Client: The target is Protein NrdI, with this sequence: MSPAALADKQNAGAHGSVEFTKSNLIYFSSVSENTKRFVDKLEMEAARIPIFATEPQLISTVPYVLLIPTYGGERGKHSIVPQIMKFLRHDENRANLRGVIGAGNTNFGEYYCIAAKRIAQKCNVPVLYTFELMGTSEDVLNVKEGLETFWTPASQNRQER

The starting minibinder is: SEREREREKERIEKLFERFPGAEAFQLPIMRRKYKGRSEEEIYAAAIEYVRERYPDEVRELLS

Computed backbone of the complex, before any changes:
Amino acid sequence: MSPAALADKQNAGAHGSVEFTKSNLIYFSSVSENTKRFVDKLEMEAARIPIFATEPQLISTVPYVLLIPTYGGERGKHSIVPQIMKFLRHDENRANLRGVIGAGNTNFGEYYCIAAKRIAQKCNVPVLYTFELMGTSEDVLNVKEGLETFWTPASQNRQER
Amino acid sequence: SEREREREKERIEKLFERFPGAEAFQLPIMRRKYKGRSEEEIYAAAIEYVRERYPDEVRELLS
Repeated sequence: MSPAALADKQNAGAHGSVEFTKSNLIYFSSVSENTKRFVDKLEMEAARIPIFATEPQLISTVPYVLLIPTYGGERGKHSIVPQIMKFLRHDENRANLRGVIGAGNTNFGEYYCIAAKRIAQKCNVPVLYTFELMGTSEDVLNVKEGLETFWTPASQNRQER
Repeated sequence: SEREREREKERIEKLFERFPGAEAFQLPIMRRKYKGRSEEEIYAAAIEYVRERYPDEVRELLS
């Protein structure tokens, strides 16, 4: 980003600030931080979608996978938090999305990981993996290996060459 | 039969083109879970994972 473009964004006001990320893994986690604890166990570069409106807007600059929990009450209402919807409303964030990983709770029954499924369907990308709650050590291994494989040139050749 | 194996191979290739997450995530999982099994058995397990979650799309793709 050029110095002039950066200066223009700072002049848009305090709540209009922007932060760019080159992470191939972007996630949302509430203040409870259950999802953040899982992501930390991956020991990979990751960027967190802002919780509060006073935080800078996050803009992706490279292809990424989105890891999100399902929130909400009975019957899956409000399963996708507004912060995720705001993030995906940005054209580059939507264009760079390549897949979704869901963190769910089997106590939701038919609404297990429904947020991830709804996002994947709306954005026409696959649900890559799902796990329950904070995940097991096997889930951490599976996600870490899966993401490494997903980004290998062989897997990407299906879409770039 | 030999022809049936070639047709199944084409089906598997179509599935992984449509569901690259199955190739990236489910194949490694199945290779660990079914270590020592044939490649055909490992691929079949990964395909069943996709079929369980996207039965209509798999049916349409492989019909």

Consultant: All the structures and binding effects discussed here are computed predictions, not measurements.

Client: With glutamate in place of the binder's Phe25, is binding increased, decreased or unchanged?

Consultant: Greatly decreased, the prediction says. Phe25, on helix 2, nestles among the target's Ile101, Leu128, Tyr129, Val143, Gly146, Leu147 and Phe150. With glutamate, no reliable bound arrangement emerges, probably because this greasy pocket cannot compensate for stripping water from a charge. The starting design remains the baseline.

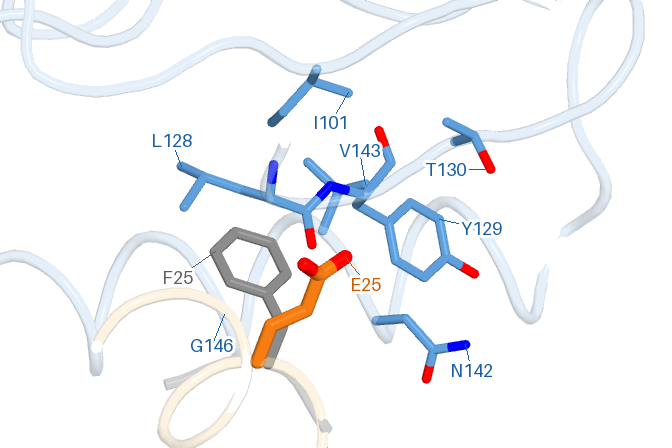
Glutamate (orange) in place of Phe25 (gray), overlaid on the earlier pose, with target residues including Ile101, Leu128 and Tyr129 in blue. Throughout, dashed lines are the polar contacts of just the one model drawn; the description keeps to bonds found in a majority of the models.

Client: Does serine in place of Phe25 bring about stronger binding than the baseline's?

Consultant: No, predicted binding weakens sharply, and again the binder cannot be placed with confidence. Serine is neutral, so charge alone cannot explain both mutants. A small polar side chain presumably leaves the ring's space unfilled.

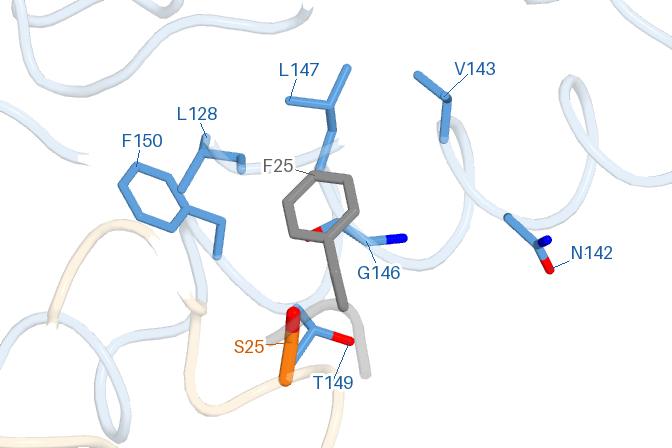
Serine in place of Phe25, overlaid on the earlier pose, with the target's Leu128, Leu147 and Phe150.

Client: What would you anticipate from histidine in place of Arg32?

Consultant: A steep decline in predicted binding. From helix 2, the arginine lies against the target's Leu141, hydrogen-bonds to Asn142 and forms a salt bridge with Glu145. The mutant has no dependable docking position. Histidine is shorter and mostly uncharged, so it likely cannot replace those interactions.

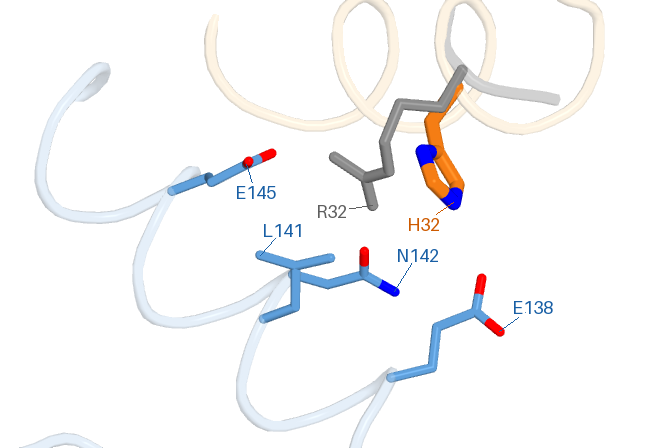
Histidine in place of Arg32, overlaid on the earlier pose, with the target's Glu138, Leu141, Asn142 and Glu145.

Client: How does tyrosine in place of Pro28 affect the bound state?

Consultant: The modelled bound state is greatly stabilised, and this mutant becomes the baseline. The proline, in helix 2, only grazes the target's Thr149, whereas tyrosine rests on Glu145. The binder shifts: its Arg18 hydrogen-bonds to the backbone of target Asn124, and its Phe19 meets target Arg98 and Val125, though its Arg32 loses the Glu145 salt bridge. The gain could come from the new contacts or from removing a proline, which strains a helix.

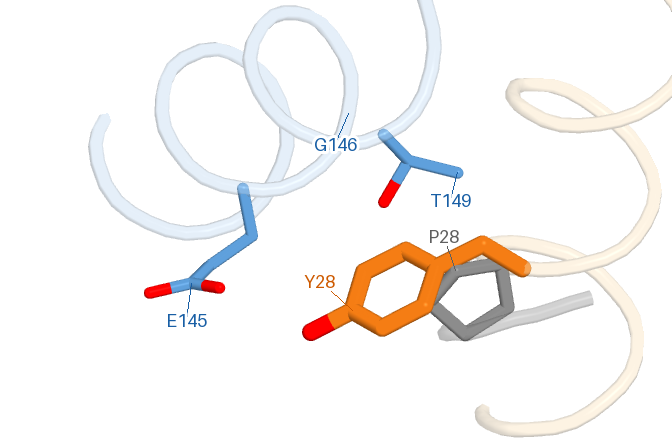
Tyrosine in place of Pro28, with the target's Glu145, Gly146 and Thr149.

Client: Does serine in place of Pro20 impair binding?

Consultant: Yes, predicted binding is severely impaired. Pro20, at the start of helix 2, just brushes the target's Ser155. Serine settles against target Pro153 and Ala154, and the shifted binder makes a backbone hydrogen bond from its Gly21 to target Phe150, but its recent Arg18 and Phe19 contacts disappear. Proline often suits a helix's first turn, and its rigidity may hold this stretch in position.

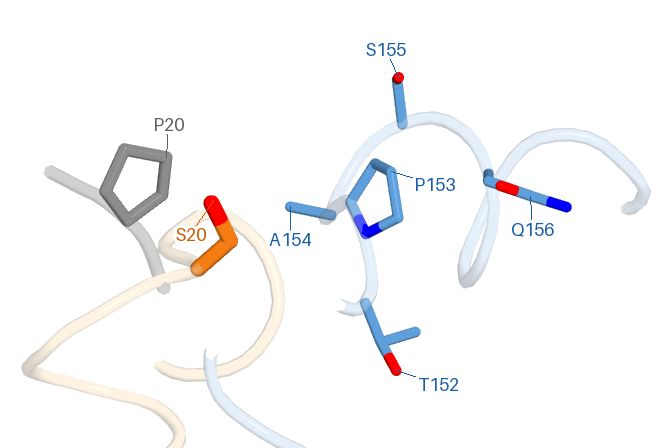
Serine in place of Pro20, with the target's Pro153, Ala154 and Ser155.

Client: Does glycine in place of Ala24 weaken binding?

Consultant: Yes, it is predicted to. Either residue only skims the target's Thr149, and glycine also skims Ser155. The binder moves, gaining links that include salt bridges to target Arg161 and Glu138, while its Arg18, Phe19 and Tyr49 lose contacts with target Asn124, Arg98 and Tyr129, respectively. Flexible glycine may loosen helix 2.

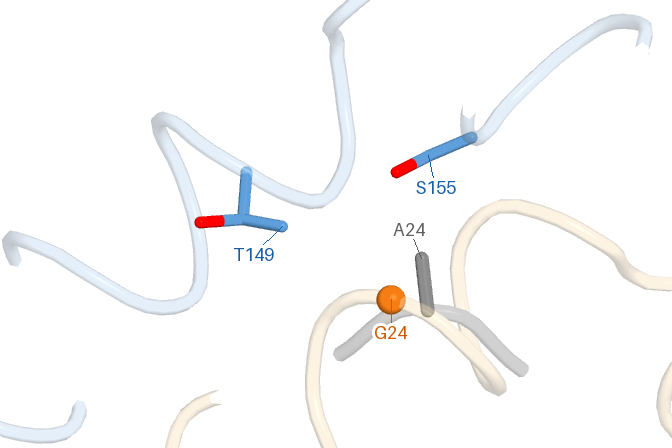
Glycine in place of Ala24, with the target's Thr149 and Ser155.

Client: How would you classify binding with isoleucine in place of Phe25?

Consultant: As greatly decreased in the prediction. The baseline's ring sits against the target's Leu128, Tyr129, Gly146, Leu147 and Phe150, while the mutant finds no convincing fit. Since isoleucine fares badly alongside glutamate and serine, hydrophobicity seems insufficient: the pocket probably needs the size and flat shape of the ring.

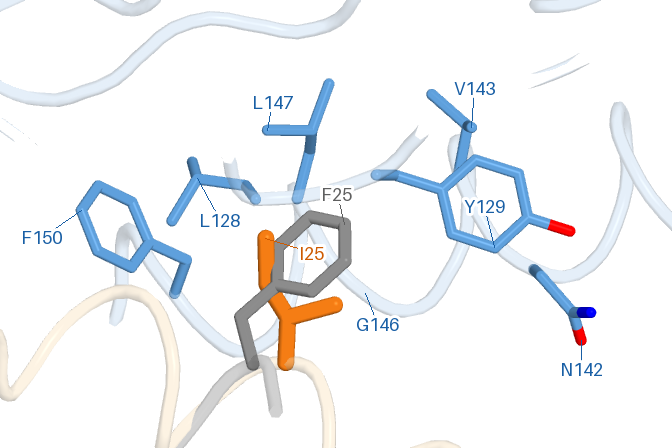
Isoleucine in place of Phe25, with the target's Leu128, Tyr129, Leu147 and Phe150.

Client: Does leucine in place of Tyr49 give stronger binding than the baseline's?

Consultant: No, computed binding weakens. Tyr49, on helix 3, leans on the target's Tyr129 and hydrogen-bonds to the Thr130 backbone. Leucine, shorter and without a hydroxyl, keeps no lasting contact. The binder's Arg53 trades its bond to target Thr130 for the backbones of Val127 and Leu128, and binder Glu57 loses its salt bridge to target Arg118.

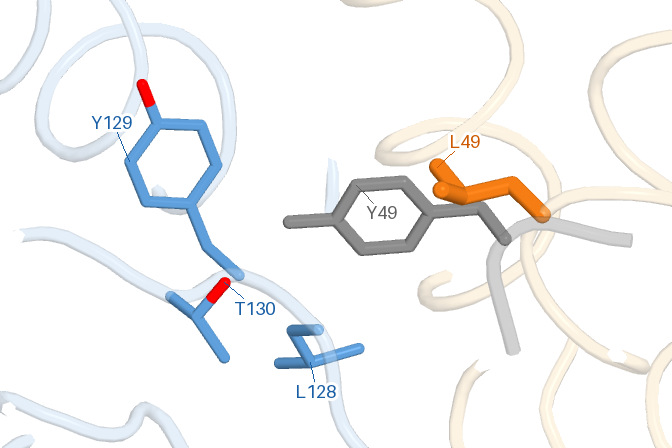
Leucine in place of Tyr49, with the target's Leu128, Tyr129 and Thr130.

Client: What outcome would you expect from aspartate in place of Arg11?

Consultant: Essentially no change in predicted binding, so the baseline keeps arginine. Neither residue at this helix 1 position engages the target consistently, which may be why reversing the charge is tolerated. Binder Arg32 picks up contact with target Leu141, to no evident benefit.

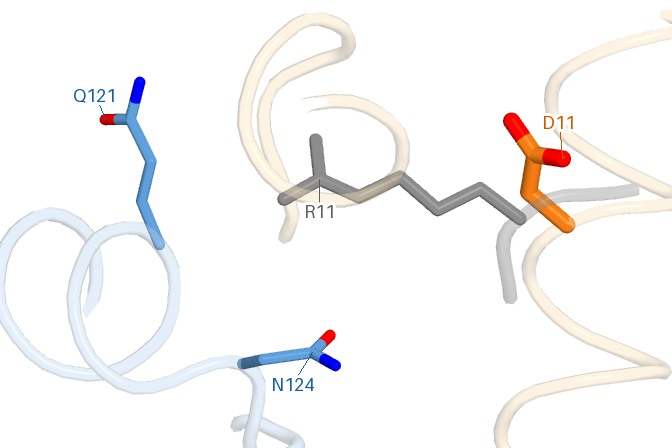
Aspartate in place of Arg11, with the target's Gln121 and Asn124.

Client: How would you characterise the bound state with arginine in place of Gly21?

Consultant: It is predicted to be stabilised, and the mutation is carried forward. Glycine, early in helix 2, hardly reaches the target's Phe150, while arginine lies against both Phe150 and Trp151. Its long chain and flat, charged tip suit aromatic surfaces. The binder also repositions: its Tyr28 reaches target Thr149, its Arg53 the Thr130 backbone and its Tyr54 Val127, as its Arg18 and Phe19 give up contacts.

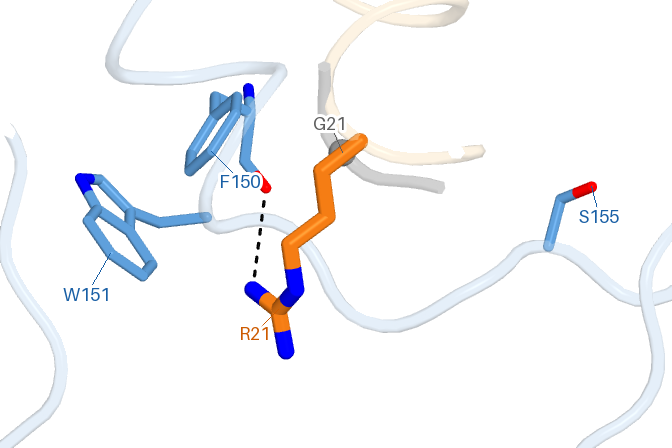
Arginine in place of Gly21, with the target's Phe150, Trp151 and Ser155.

Client: Is binding impaired by alanine in place of Tyr28?

Consultant: No, modelled binding improves, making this the baseline. Tyrosine touches the target's Glu145 and Thr149 and hydrogen-bonds to the glutamate. Alanine keeps only Thr149, but binder Phe25 regains target Ile101. The tyrosine ring is thus dispensable here. Its earlier benefit may have come mostly from replacing proline, and small, helix-friendly alanine may let the helix seat better.

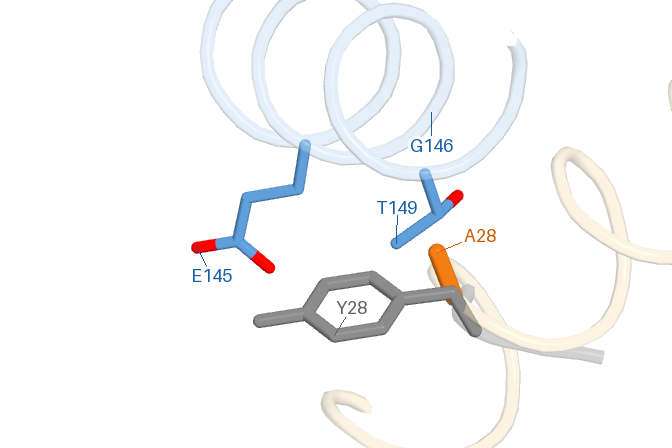
Alanine in place of Tyr28, with the target's Glu145, Gly146 and Thr149.

Client: Does leucine in place of Phe16 weaken binding?

Consultant: Yes, by a wide margin in the prediction. Neither side chain at this helix 1 site holds on to the target, although binder Arg32 loses a salt bridge to target Glu138. Direct contacts do not explain so large a drop; perhaps the ring supports the binder's own fold.

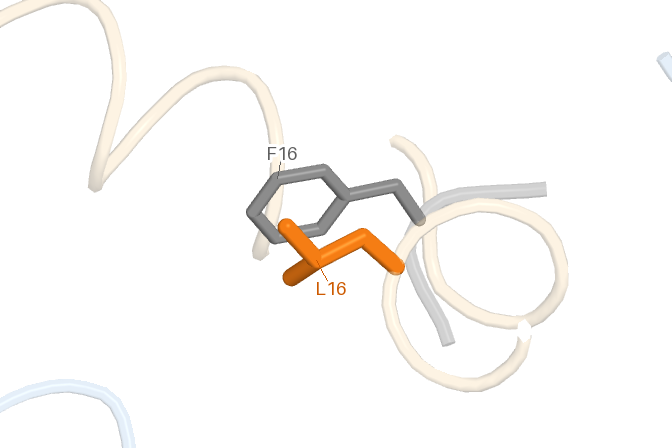
Leucine in place of Phe16, with no target residue near enough to show.

Client: With glycine in place of Arg21, does binding increase, decrease or stay the same?

Consultant: Computed binding decreases greatly. Arginine covers the target's Phe150 and Trp151, despite the like charge of target Arg98 nearby. Glycine offers only a backbone hydrogen bond to target Ser155. Binder Phe19 gains some packing, but binder Phe25, Arg32 and Leu61 lose target Phe150, Glu138 and Asn124, respectively. This reversal supports the value of arginine, now with alanine at position 28.

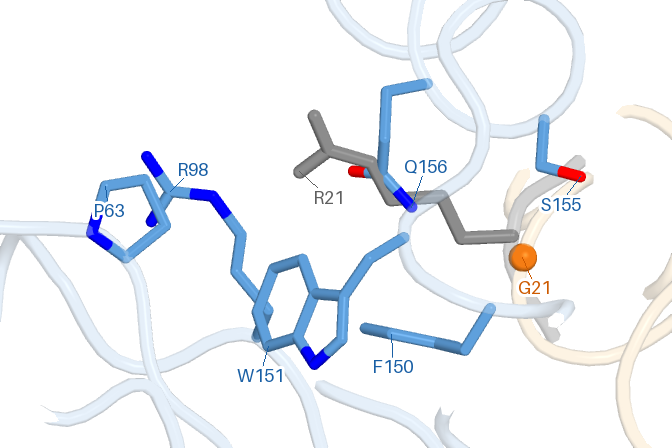
Glycine in place of Arg21, with the target's Arg98, Phe150, Trp151 and Ser155.

Client: Does glutamate in place of Leu61 produce stronger binding than the baseline's?

Consultant: No, binding is predicted to be far weaker. Leu61, on helix 4, rests on the target's Asn124, Val125 and Pro126. Glutamate makes no persistent contact there, and binder Phe25 slips from target Ile101, though binder Phe19 reaches Val125. A carboxylate probably prefers water to this largely nonpolar patch.

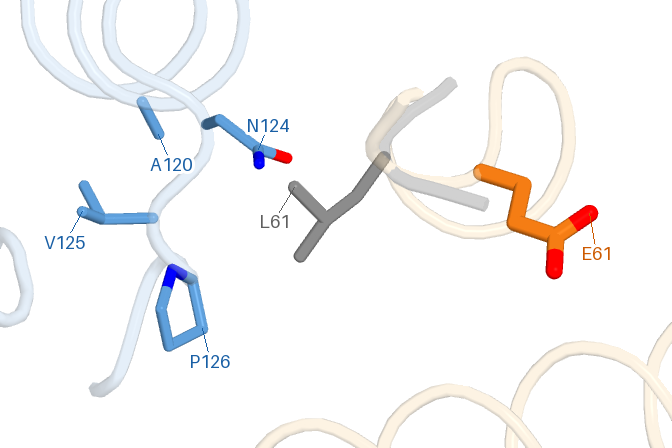
Glutamate in place of Leu61, with the target's Asn124, Val125 and Pro126.

Client: What do you anticipate for alanine in place of Glu23?

Consultant: A decline in computed binding. This helix 2 glutamate forms a salt bridge with the target's Arg158, which short, neutral alanine cannot do. Binder Arg53 also loses a hydrogen bond to target Thr130. The charge pair appears to contribute usefully.

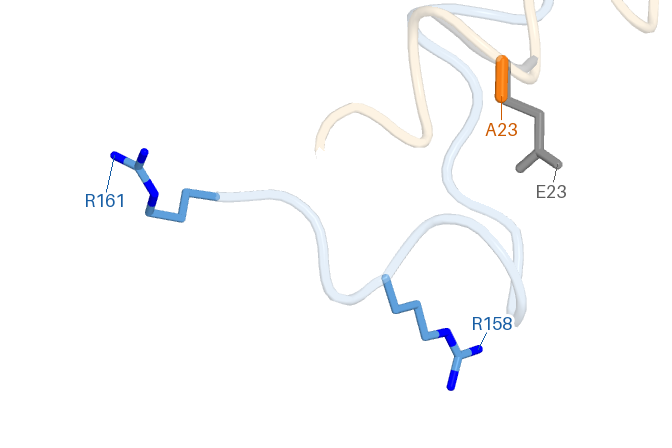
Alanine in place of Glu23, with the target's Arg158 and Arg161.

Client: What is the impact of glutamine in place of Glu39 on the bound state?

Consultant: The modelled bound state is about the same, and the mutation is not kept. Both residues, on helix 3, make only glancing contact with the target's Arg161, so the negative charge seems to add little here.

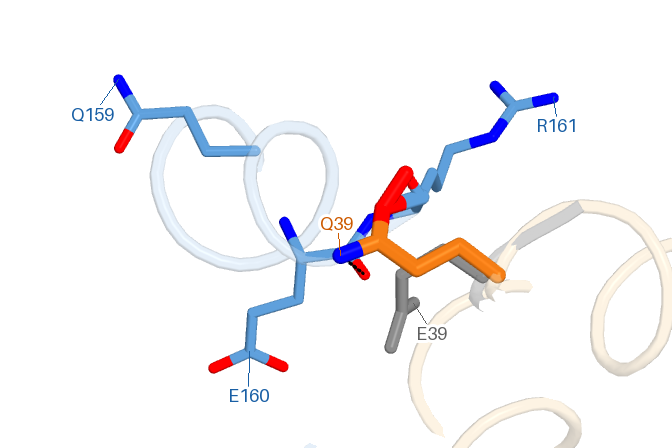
Glutamine in place of Glu39, with the target's Gln159, Glu160 and Arg161.

Client: Does leucine in place of Arg31 impair binding?

Consultant: Yes, heavily, according to the prediction. Neither residue has a sustained target contact, yet the binder shifts. Its Phe19, Arg21 and Ala24 part from target Pro126, Trp151 and Thr149, respectively, while its Arg32 gains packing against Glu145. The contacts do not reveal why it moves; Arg31 may help keep helix 2 in position within the binder.

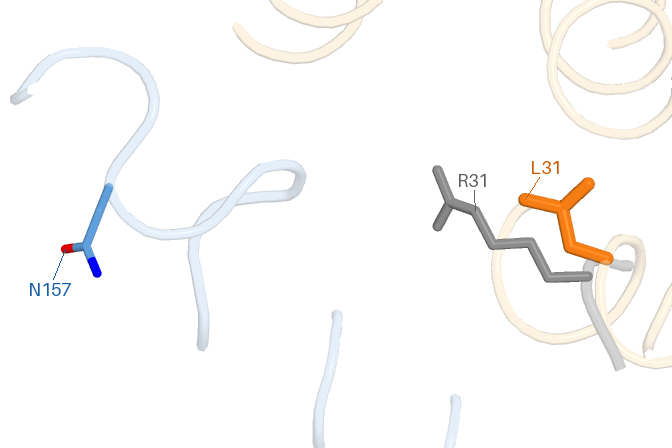
Leucine in place of Arg31, with the target's Asn157.

Client: Which design comes out best overall?

Consultant: The one with arginine in place of Gly21 and alanine in place of Pro28. It is predicted to bind far better than the start, with a confidently modelled interface. Its sequence is: SEREREREKERIEKLFERFPRAEAFQLAIMRRKYKGRSEEEIYAAAIEYVRERYPDEVRELLS

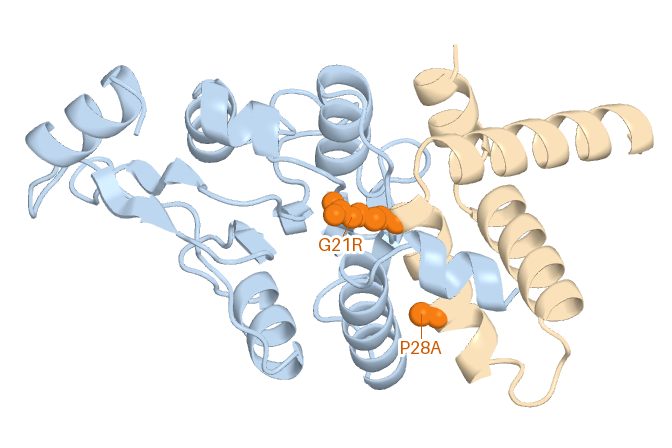
The whole final complex, with the target pale blue, the binder pale orange and the changed side chains, Arg21 and Ala28, as orange spheres.

Client: What does this target want from a binder?

Consultant: The predictions favor an interface built around helix 2, with phenylalanine at position 25 filling the pocket lined by the target's Ile101, Leu128, Tyr129, Leu147 and Phe150. Around it, they favor arginine at 21 against target Phe150 and Trp151, glutamate at 23 opposite target Arg158, and arginine at 32 reaching target Glu138, Asn142 and Glu145. Alanine suits positions 24 and 28, facing target Thr149, and proline suits the helix's start at 20.

Beyond that helix, they favor tyrosine at 49 and nonpolar leucine at 61, the latter against target Val125 and Pro126. In the final model, binder Arg53 and Tyr54 also hydrogen-bond to target Thr130, and binder Glu57 pairs with target Lys117, though no mutant tests these positions.

The changes to avoid are losing the ring at 25, glycine at 21 or 24, proline at 28, histidine at 32, and removing the acid at 23 or adding one at 61. Binder positions 11 and 39 tolerate the mutations tried, but lack of target contact does not make a residue expendable: the predictions strongly favor keeping the binder's Phe16 and Arg31 over leucine.